Substitutions in a nanobody modelled against a Labrys aryl-sulfate sulfotransferase

A phenylalanine on a helix near the C terminus, set among aliphatic and charged side chains, marked the site examined on the target, an aryl-sulfate sulfotransferase from Labrys. Nothing was measured; all structures and outcomes were computed predictions.

Target sequence: MKSKVVKRSIVIAGHKTSVSLEDAFWETLKELAAKRDLTLSDVVAEIDATRAQGNLSSAIRLFVLENVRRG

Starting nanobody sequence: QVQLQESGGGLVQAGGSLRLSCAASGTDVWFLGWGWYRQAPGKQREWVAGISWNGETKYADFVKGRFTISRDNAKNTVFLQMNSLKPEDTAVYYCNRLVGWGRPPGDPWGKGTQVTVSS

A model of the two together, with the target as the first chain:
């Protein structure tokens, strides 16, 4: 899979933060949230608030991976 | 239209055990994190335990070692196993979405399930 990491801004809990993700992960994250009528910000906020990882972008990739493997 | 139904409470002697259940509909309990909260009369609702989207668990300091949170994806249910119960554990227990460790969610609450521990 050829992928370019793209830096993106998102607001979570009133704070602007950056995540660096390949388009495939970003688009899949949006799809997973939309399927459940959740905003992207709500899902990312939950991942950020409960992550064991020190890196939010890595936590998002793992979240997406786990959901794809289940589906 | 997420609906939550807490059950499994009751009257138990100190040192006893109870297993609480939170059955969910309209959402998947494994997609994001879930937690247990409790409220004693005249007190604020407080976080008890949480299980994150990736299965990590954490507990409030006062319950660590006595309670275990878990979930069953097939039943779409979250559990709280409570052992070595104390009178100070008496409260109505609620489940809800996990917002972060120790933080109350802003989402609506269910009716809860009463736990009463006699001395």

Residues were numbered sequentially along each chain, without an antibody scheme. In the starting model, the binder's CDR1 lay against target Phe63 and its neighbours, CDR2 met target Leu62 and Phe63, and CDR3 reached target Glu46 and Thr50. Each step made substitutions in the best binder so far, termed the parent.

Step 1 made W30M+W34H. Binder Trp30 had rested on target Arg70, while Trp34 had no stable contact. The pair was predicted to improve binding and was carried forward. Met30 kept the packing and added a backbone hydrogen bond to Arg70, whereas His34 made no steady contact. A flexible methionine may have let the backbone approach, although the two substitutions were not separated.

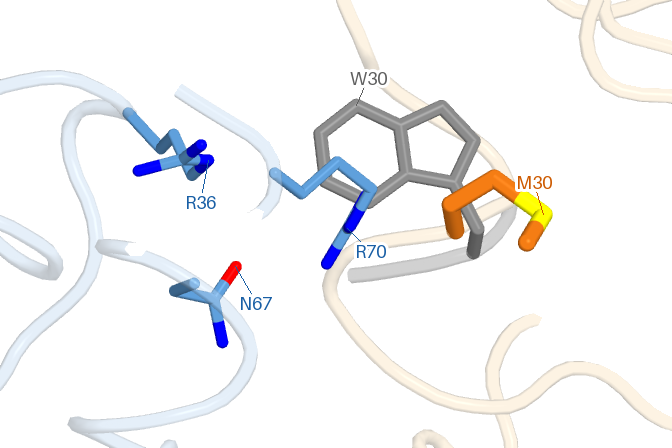
W30M, with the old side chain in gray, the new one in orange, and target Arg36, Asn67 and Arg70 in blue. Each close-up shows one of several predicted models, with close polar atoms joined by dashes; the text counts only contacts that most of the models share.

Step 2 made L32S+R97L. Binder Leu32 had contacted target Leu38, Val43, Glu46 and Phe63, and Arg97 had grazed target Asp42. Relative to the parent, the pair seemed to disfavor the modelled complex strongly and was dropped. No reliable pose emerged. A small polar serine probably left the hydrophobic patch uncovered, and losing a positive charge near acidic residues may have added to the cost.

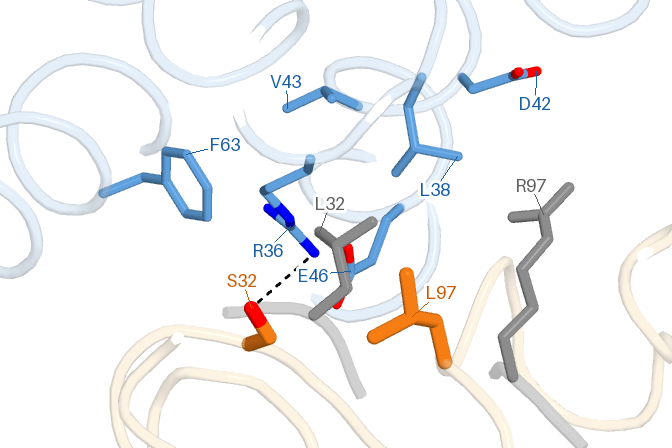
L32S+R97L with target Leu38, Asp42, Val43, Glu46 and Phe63.

Step 3 made D28E+F31E+G33L+R103L. Binder Phe31 had nestled among target Leu32, Arg36, Leu38, Val43, Phe63 and Asn67, and the Gly33 backbone had hydrogen-bonded to target Glu46. Binder Asp28 had brushed target Arg36 and Arg70, and Arg103 target Ala49. The variant was predicted to be a far poorer binder and could not be placed reliably. Charge in a largely nonpolar pocket and crowding at position 33 were plausible causes.

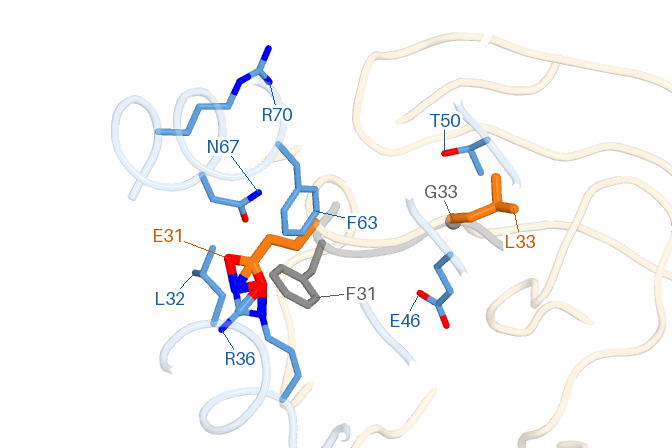
F31E+G33L with target Leu32, Arg36, Glu46 and Phe63.

Step 4 made S52A+R97Y+L98N+G100R. Binder Leu98 had packed against target Thr50, while Ser52, Arg97 and Gly100 had only skimmed the target around Asp42, Ala49 and Thr50. What followed for computed binding was impairment, and the parent stayed. In a shifted pose, Ala52 met target Thr50, Tyr97 target Leu38, and Arg100 target Ala13 and Ala45. Binder Phe31 lost target Leu38 and binder Trp53 lost target Leu62, suggesting that peripheral gains did not repay weaker central packing.

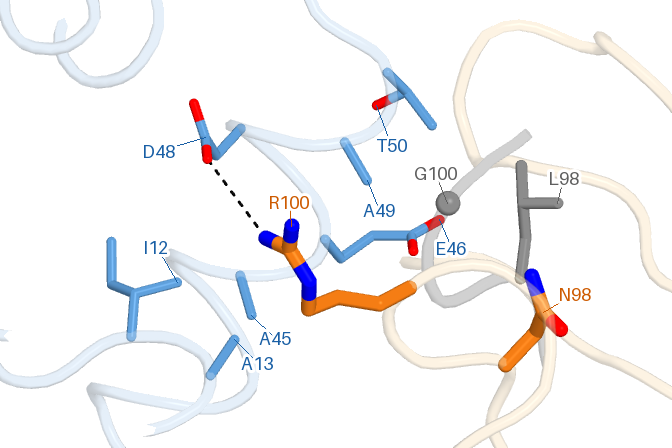
L98N+G100R with target Ala13, Ala45, Glu46 and Thr50.

Step 5 made F31Q+L32D+W53N+W101L. Binder Phe31, Leu32 and Trp53 had surrounded target Phe63, with Trp53 also touching target Ile47, Leu62 and Glu66, and Trp101 had lain on target Thr50. The variant was expected to bind far less avidly than the parent. No dependable pose remained, probably because three hydrophobic side chains had become polar at once.

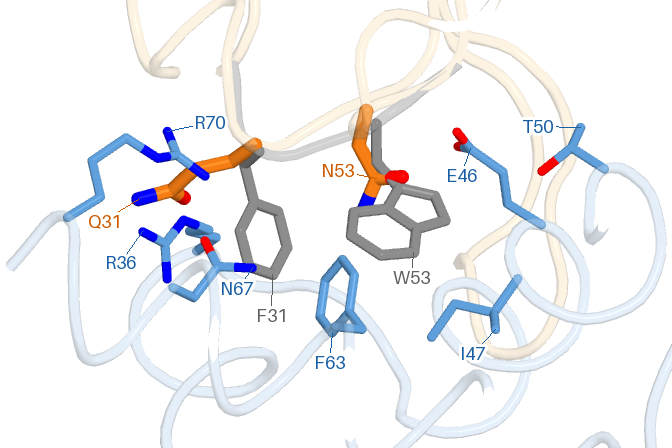
F31Q+W53N laid onto the parent's pose, with target Arg36, Ile47, Phe63 and Asn67.

Step 6 made L32V+V99I+W101N+R103Y. Binder Leu32 had covered the patch beside target Phe63, Trp101 had lain on target Thr50, and Val99 and Arg103 had grazed target Ala49. The set was predicted to impair binding and was dropped. Val32 kept target Leu38 and Glu46 but missed Val43 and Phe63, and Asn101 left Thr50. The shorter side chains likely cost more than Ile99 gained on target Asp42.

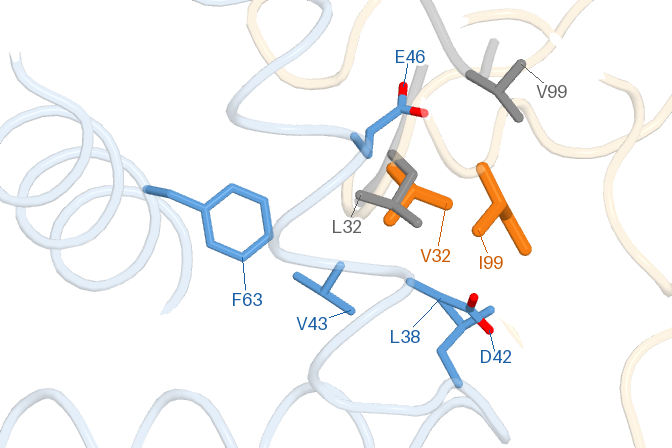
L32V+V99I with target Leu38, Asp42, Val43 and Phe63.

Step 7 made S52A+V99K. Binder Ser52 had lightly touched target Thr50, and Val99 target Ala49. The pair seemed to favor complex formation in the model, and the variant became the parent. Ala52 packed against Thr50, and binder Arg97 formed a salt bridge with target Glu46. Lys99 still only grazed Ala49, but its charge may have suited the acidic surface nearby.

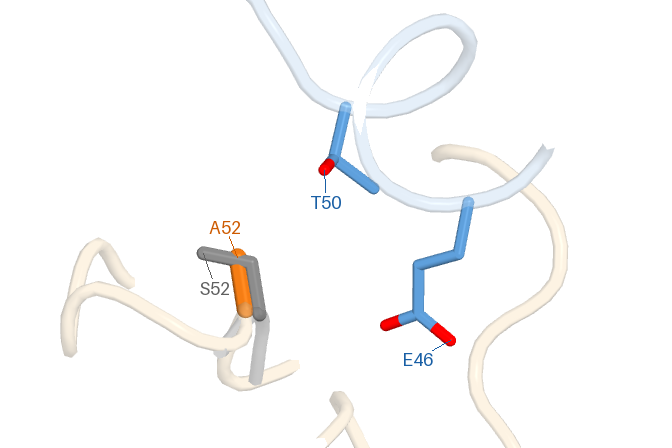
S52A with target Glu46 and Thr50.

Step 8 made N54D+G100V+R103K+G106K. Of these binder positions, only Gly100 had reached the target, faintly, at Ala49 and Thr50. The set gave a better predicted binder and was carried forward. No new contact appeared, while binder Asp28 lost a salt bridge to target Arg36, Phe31 lost target Val43, and Ala52 loosened from target Thr50. The contacts did not explain the gain.

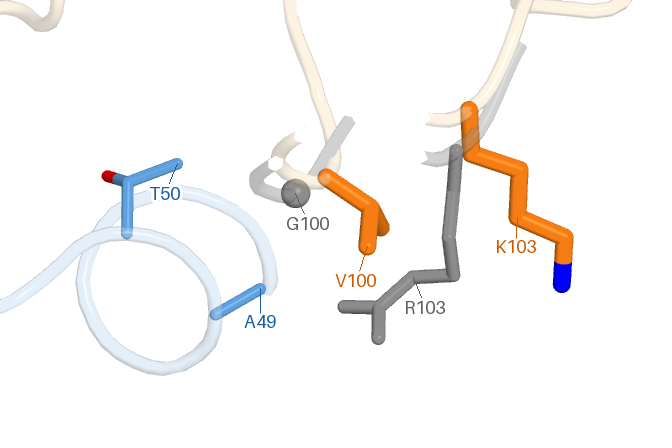
G100V+R103K with target Ala49 and Thr50.

Step 9 made D28T+F31K. Binder Asp28 had brushed target Arg36 and Arg70, and Phe31 had filled the pocket of target Leu32, Arg36, Leu38, Phe63 and Asn67. The computed result was severe impairment. The pose shifted, Thr28 made a backbone hydrogen bond to Arg36, Lys31 paired with target Glu66, and binder Met30 lost Arg70. New polar bonds apparently could not replace the aromatic packing.

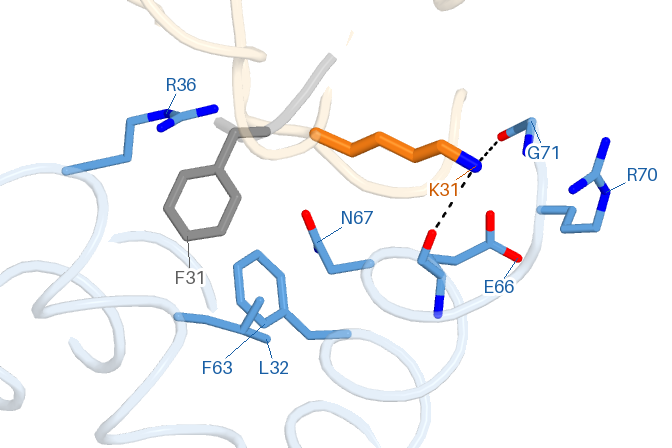
F31K with target Phe63, Glu66, Asn67 and Gly71.

Step 10 made D28R+F31I+L98P+K99S. Binder Phe31 had occupied its pocket with Asp28 at the rim, and Leu98 and Lys99 had skimmed target Glu46 and Thr50. The variant was expected to bind far less avidly than the parent, and no credible pose was found. Branched isoleucine may have fitted poorly, proline may have distorted CDR3, and Arg28 may have been repelled by target Arg36.

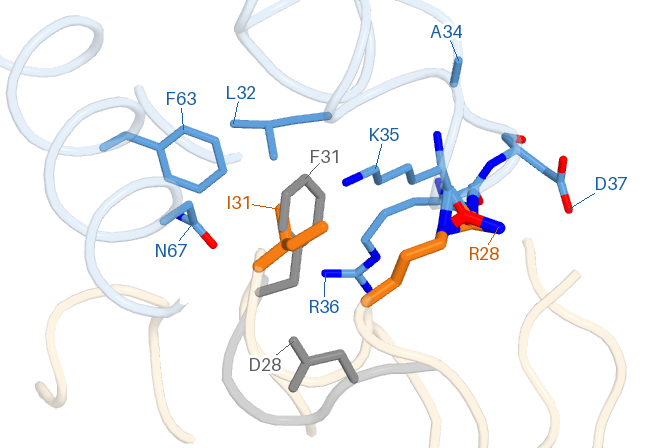
D28R+F31I with target Leu32, Arg36, Phe63 and Asn67.

Step 11 made D28W+F31A+L98V+W101H. Binder Phe31 had held the pocket, and Trp101 had packed against target Thr50 and hydrogen-bonded to its backbone; Asp28 and Leu98 had made only marginal contacts. The set was predicted to impair binding greatly. In an altered pose, Ala31 had only a backbone hydrogen bond to target Asn67, and His101 moved to target Ala13. Shrinking two large aromatic residues probably loosened both ends of the interface.

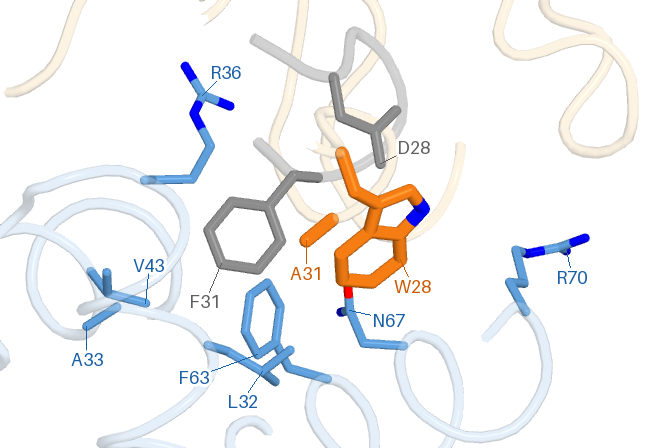
D28W+F31A with target Leu32, Arg36, Phe63 and Asn67.

Step 12 made M30V+F31M. Binder Met30 had engaged target Arg70, next to Phe31 in the pocket. Relative to the parent, the pair seemed to disfavor the modelled complex strongly. The two positions roughly traded partners, with Val30 on target Leu32, Lys35 and Arg36, and Met31 on target Arg70. This suggested that hydrophobicity alone did not hold position 31 against target Phe63.

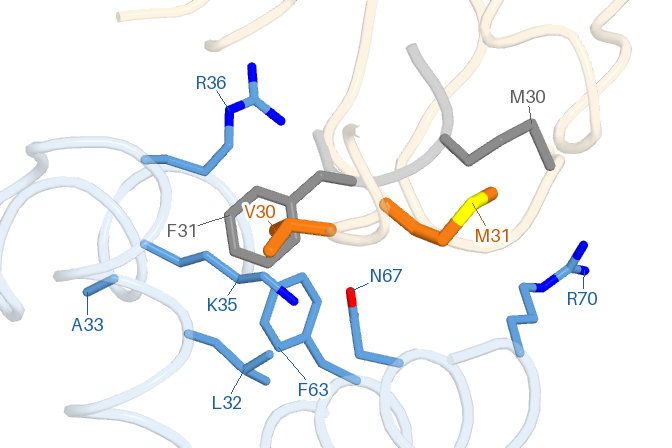
M30V+F31M with target Leu32, Lys35, Arg36 and Arg70.

Step 13 made L98I+K99T. Both binder residues had lightly touched target Glu46 and Thr50, and Lys99 also target Ala49. The pair made a far poorer predicted binder. Their own contacts changed little, but binder Arg97 lost its salt bridge to Glu46. That bridge had appeared together with Lys99 in step 7, so the lysine may have supported it indirectly.

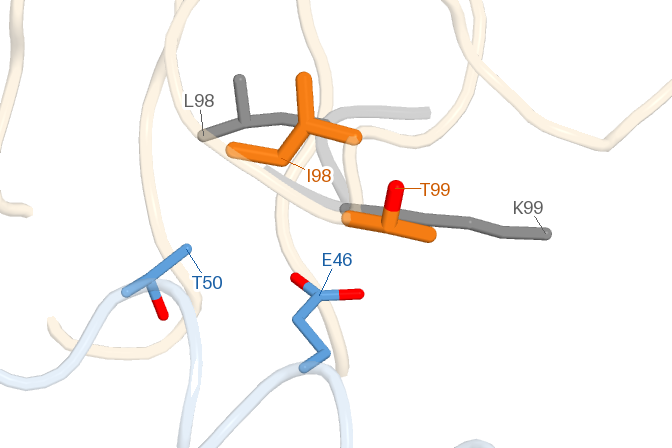
L98I+K99T with target Glu46 and Thr50.

Step 14 made M30W+A52S+L98I+K99V. Binder Met30 had engaged target Arg70, and the other three had grazed target Thr50. A large impairment of computed binding followed. Trp30 kept the packing on Arg70 without the backbone hydrogen bond, binder Arg71 came close to that like charge, and binder Trp101 lost its hydrogen bond to Thr50. Reverting three retained substitutions probably undid their benefit.

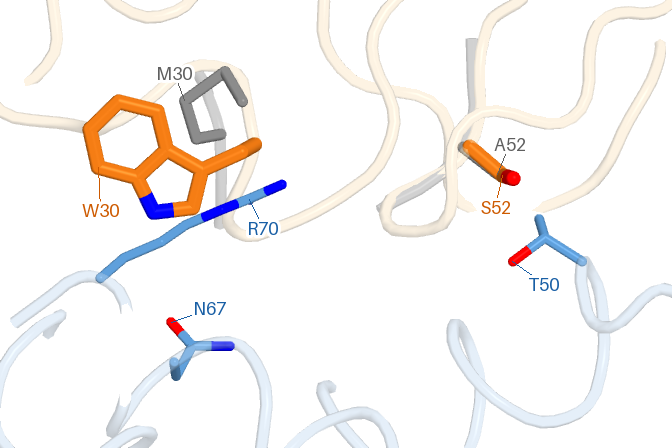
M30W+A52S with target Thr50, Asn67 and Arg70.

Step 15 made M30L+F31Y+G33D+L98F. The backbones of binder Met30 and Gly33 had bonded to target Arg70 and Glu46, respectively, Phe31 had filled the pocket, and Leu98 had skimmed Glu46. The variant was expected to bind far less avidly than the parent and had no reliable pose. Placing aspartate beside Glu46 and adding a hydroxyl to the pocket ring were both possible causes.

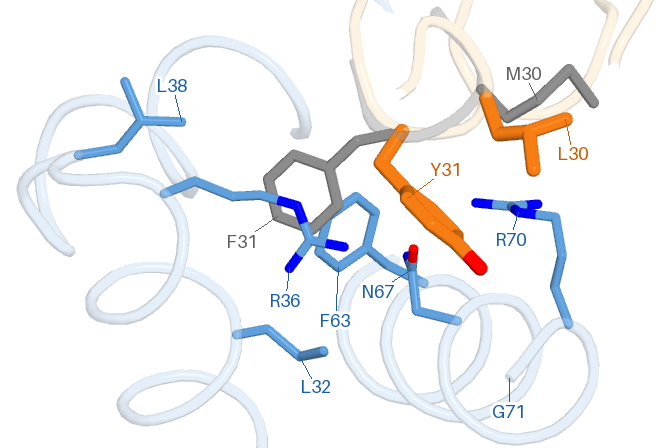
M30L+F31Y laid onto the parent's pose, with target Leu32, Arg36, Phe63 and Arg70.

Step 16 made E56Q+L98I. Binder Glu56 had brushed target Thr50 and Ala52, and Leu98 target Glu46 and Thr50. The pair was predicted to leave binding about the same, and the parent stayed. Gln56 hydrogen-bonded to the Thr50 backbone, while Ile98 remained marginal. Unless that bond masked a penalty, L98I was tolerated, which pointed to the loss of Lys99 as the likelier problem in step 13.

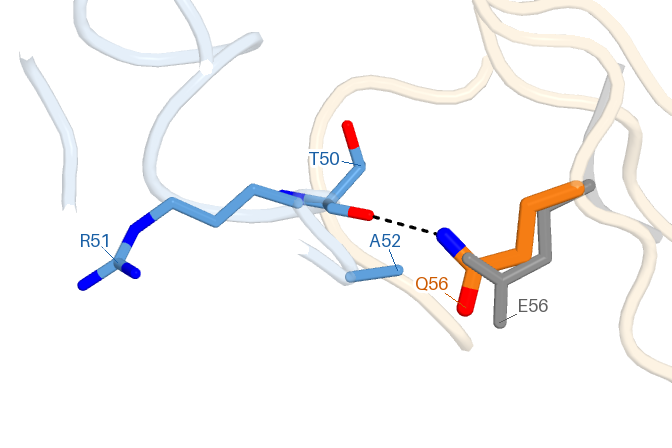
E56Q with target Thr50, Arg51 and Ala52.

Step 17 made F31H+A52D+L98F+V100F. Binder Phe31 had sat in the pocket, and the other three had lain loosely around target Thr50. The set seemed to disfavor the modelled complex strongly, leaving no dependable pose. Histidine was perhaps too polar for the pocket, and added charge and bulk may have crowded Thr50.

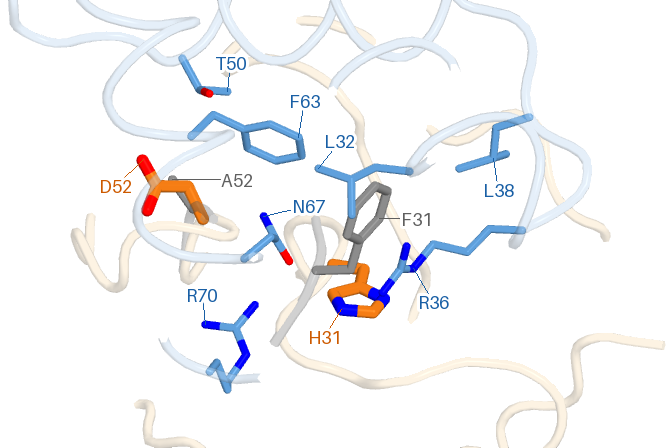
F31H+A52D laid onto the parent's pose, with target Leu32, Leu38, Thr50 and Phe63.

Step 18 made F31Y+L98N. Binder Phe31 had packed between target Leu32, Leu38 and Phe63, and Leu98 had grazed target Glu46 and Thr50. The variant was a far poorer predicted binder and could not be placed reliably. The pocket may not have accepted even one hydroxyl, although L98N, also present in the unfavorable step 4, could have contributed.

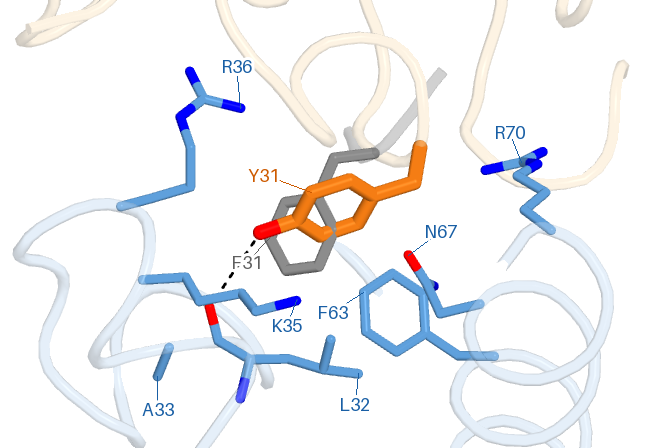
F31Y with target Leu32, Arg36, Phe63 and Asn67.

Step 19 made W53T+E56H. Binder Trp53 had covered target Leu62 and Phe63, and Glu56 had brushed target Thr50 and Ala52. What followed for computed binding was impairment. Thr53 touched target Glu46 and Phe63 but not Leu62, and binder Leu32 lost Phe63. His56 bonded to the Thr50 backbone and rested on target Arg51 and Ala52, which apparently did not offset losing the broad indole ring.

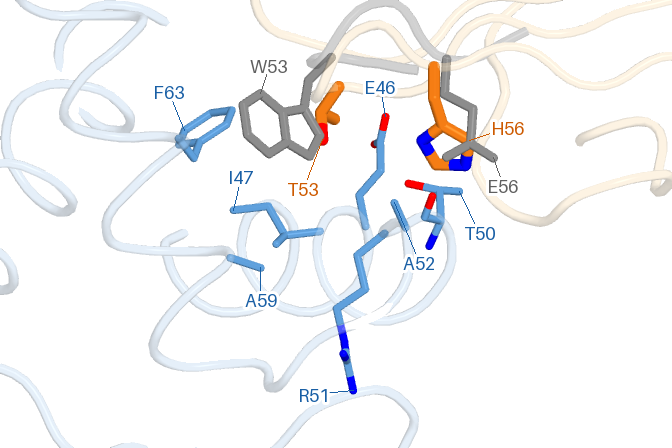
W53T+E56H with target Glu46, Thr50, Arg51, Ala52 and Phe63.

The best design overall came from step 8. It carried W30M+W34H+S52A+N54D+V99K+G100V+R103K+G106K, had a confidently modelled interface, and was predicted to bind far better than the starting nanobody.

Final nanobody sequence: QVQLQESGGGLVQAGGSLRLSCAASGTDVMFLGHGWYRQAPGKQREWVAGIAWDGETKYADFVKGRFTISRDNAKNTVFLQMNSLKPEDTAVYYCNRLKVWGKPPKDPWGKGTQVTVSS

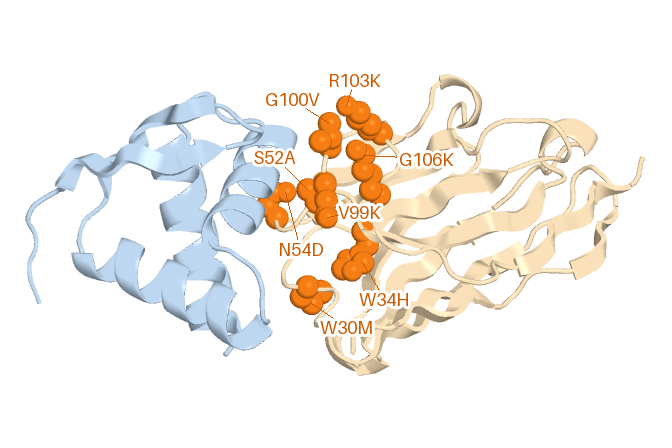
The final complex, with the target in pale blue, the binder in pale orange, and side chains differing from the start as orange spheres.

The predictions favored three hydrophobic binder residues around target Phe63. These were phenylalanine at 31, in the pocket shared with target Leu32, Arg36, Leu38 and Asn67; leucine at 32, long enough to reach target Val43; and tryptophan at 53, extending to target Leu62. Around this core they favored methionine at 30 against target Arg70, glycine at 33 and arginine at 97 bonding to target Glu46, and tryptophan at 101 on target Thr50. Alanine at 52 and lysine at 99 also appeared useful despite little direct contact.

The predictions disfavored every variant that replaced binder Phe31, even with tyrosine, as well as those that shrank positions 32, 53 or 101, enlarged Gly33, or removed Arg97 or Lys99. Extra contacts at the rim did not rescue a weakened core. Because substitutions always came in groups, each single-position preference remained an inference.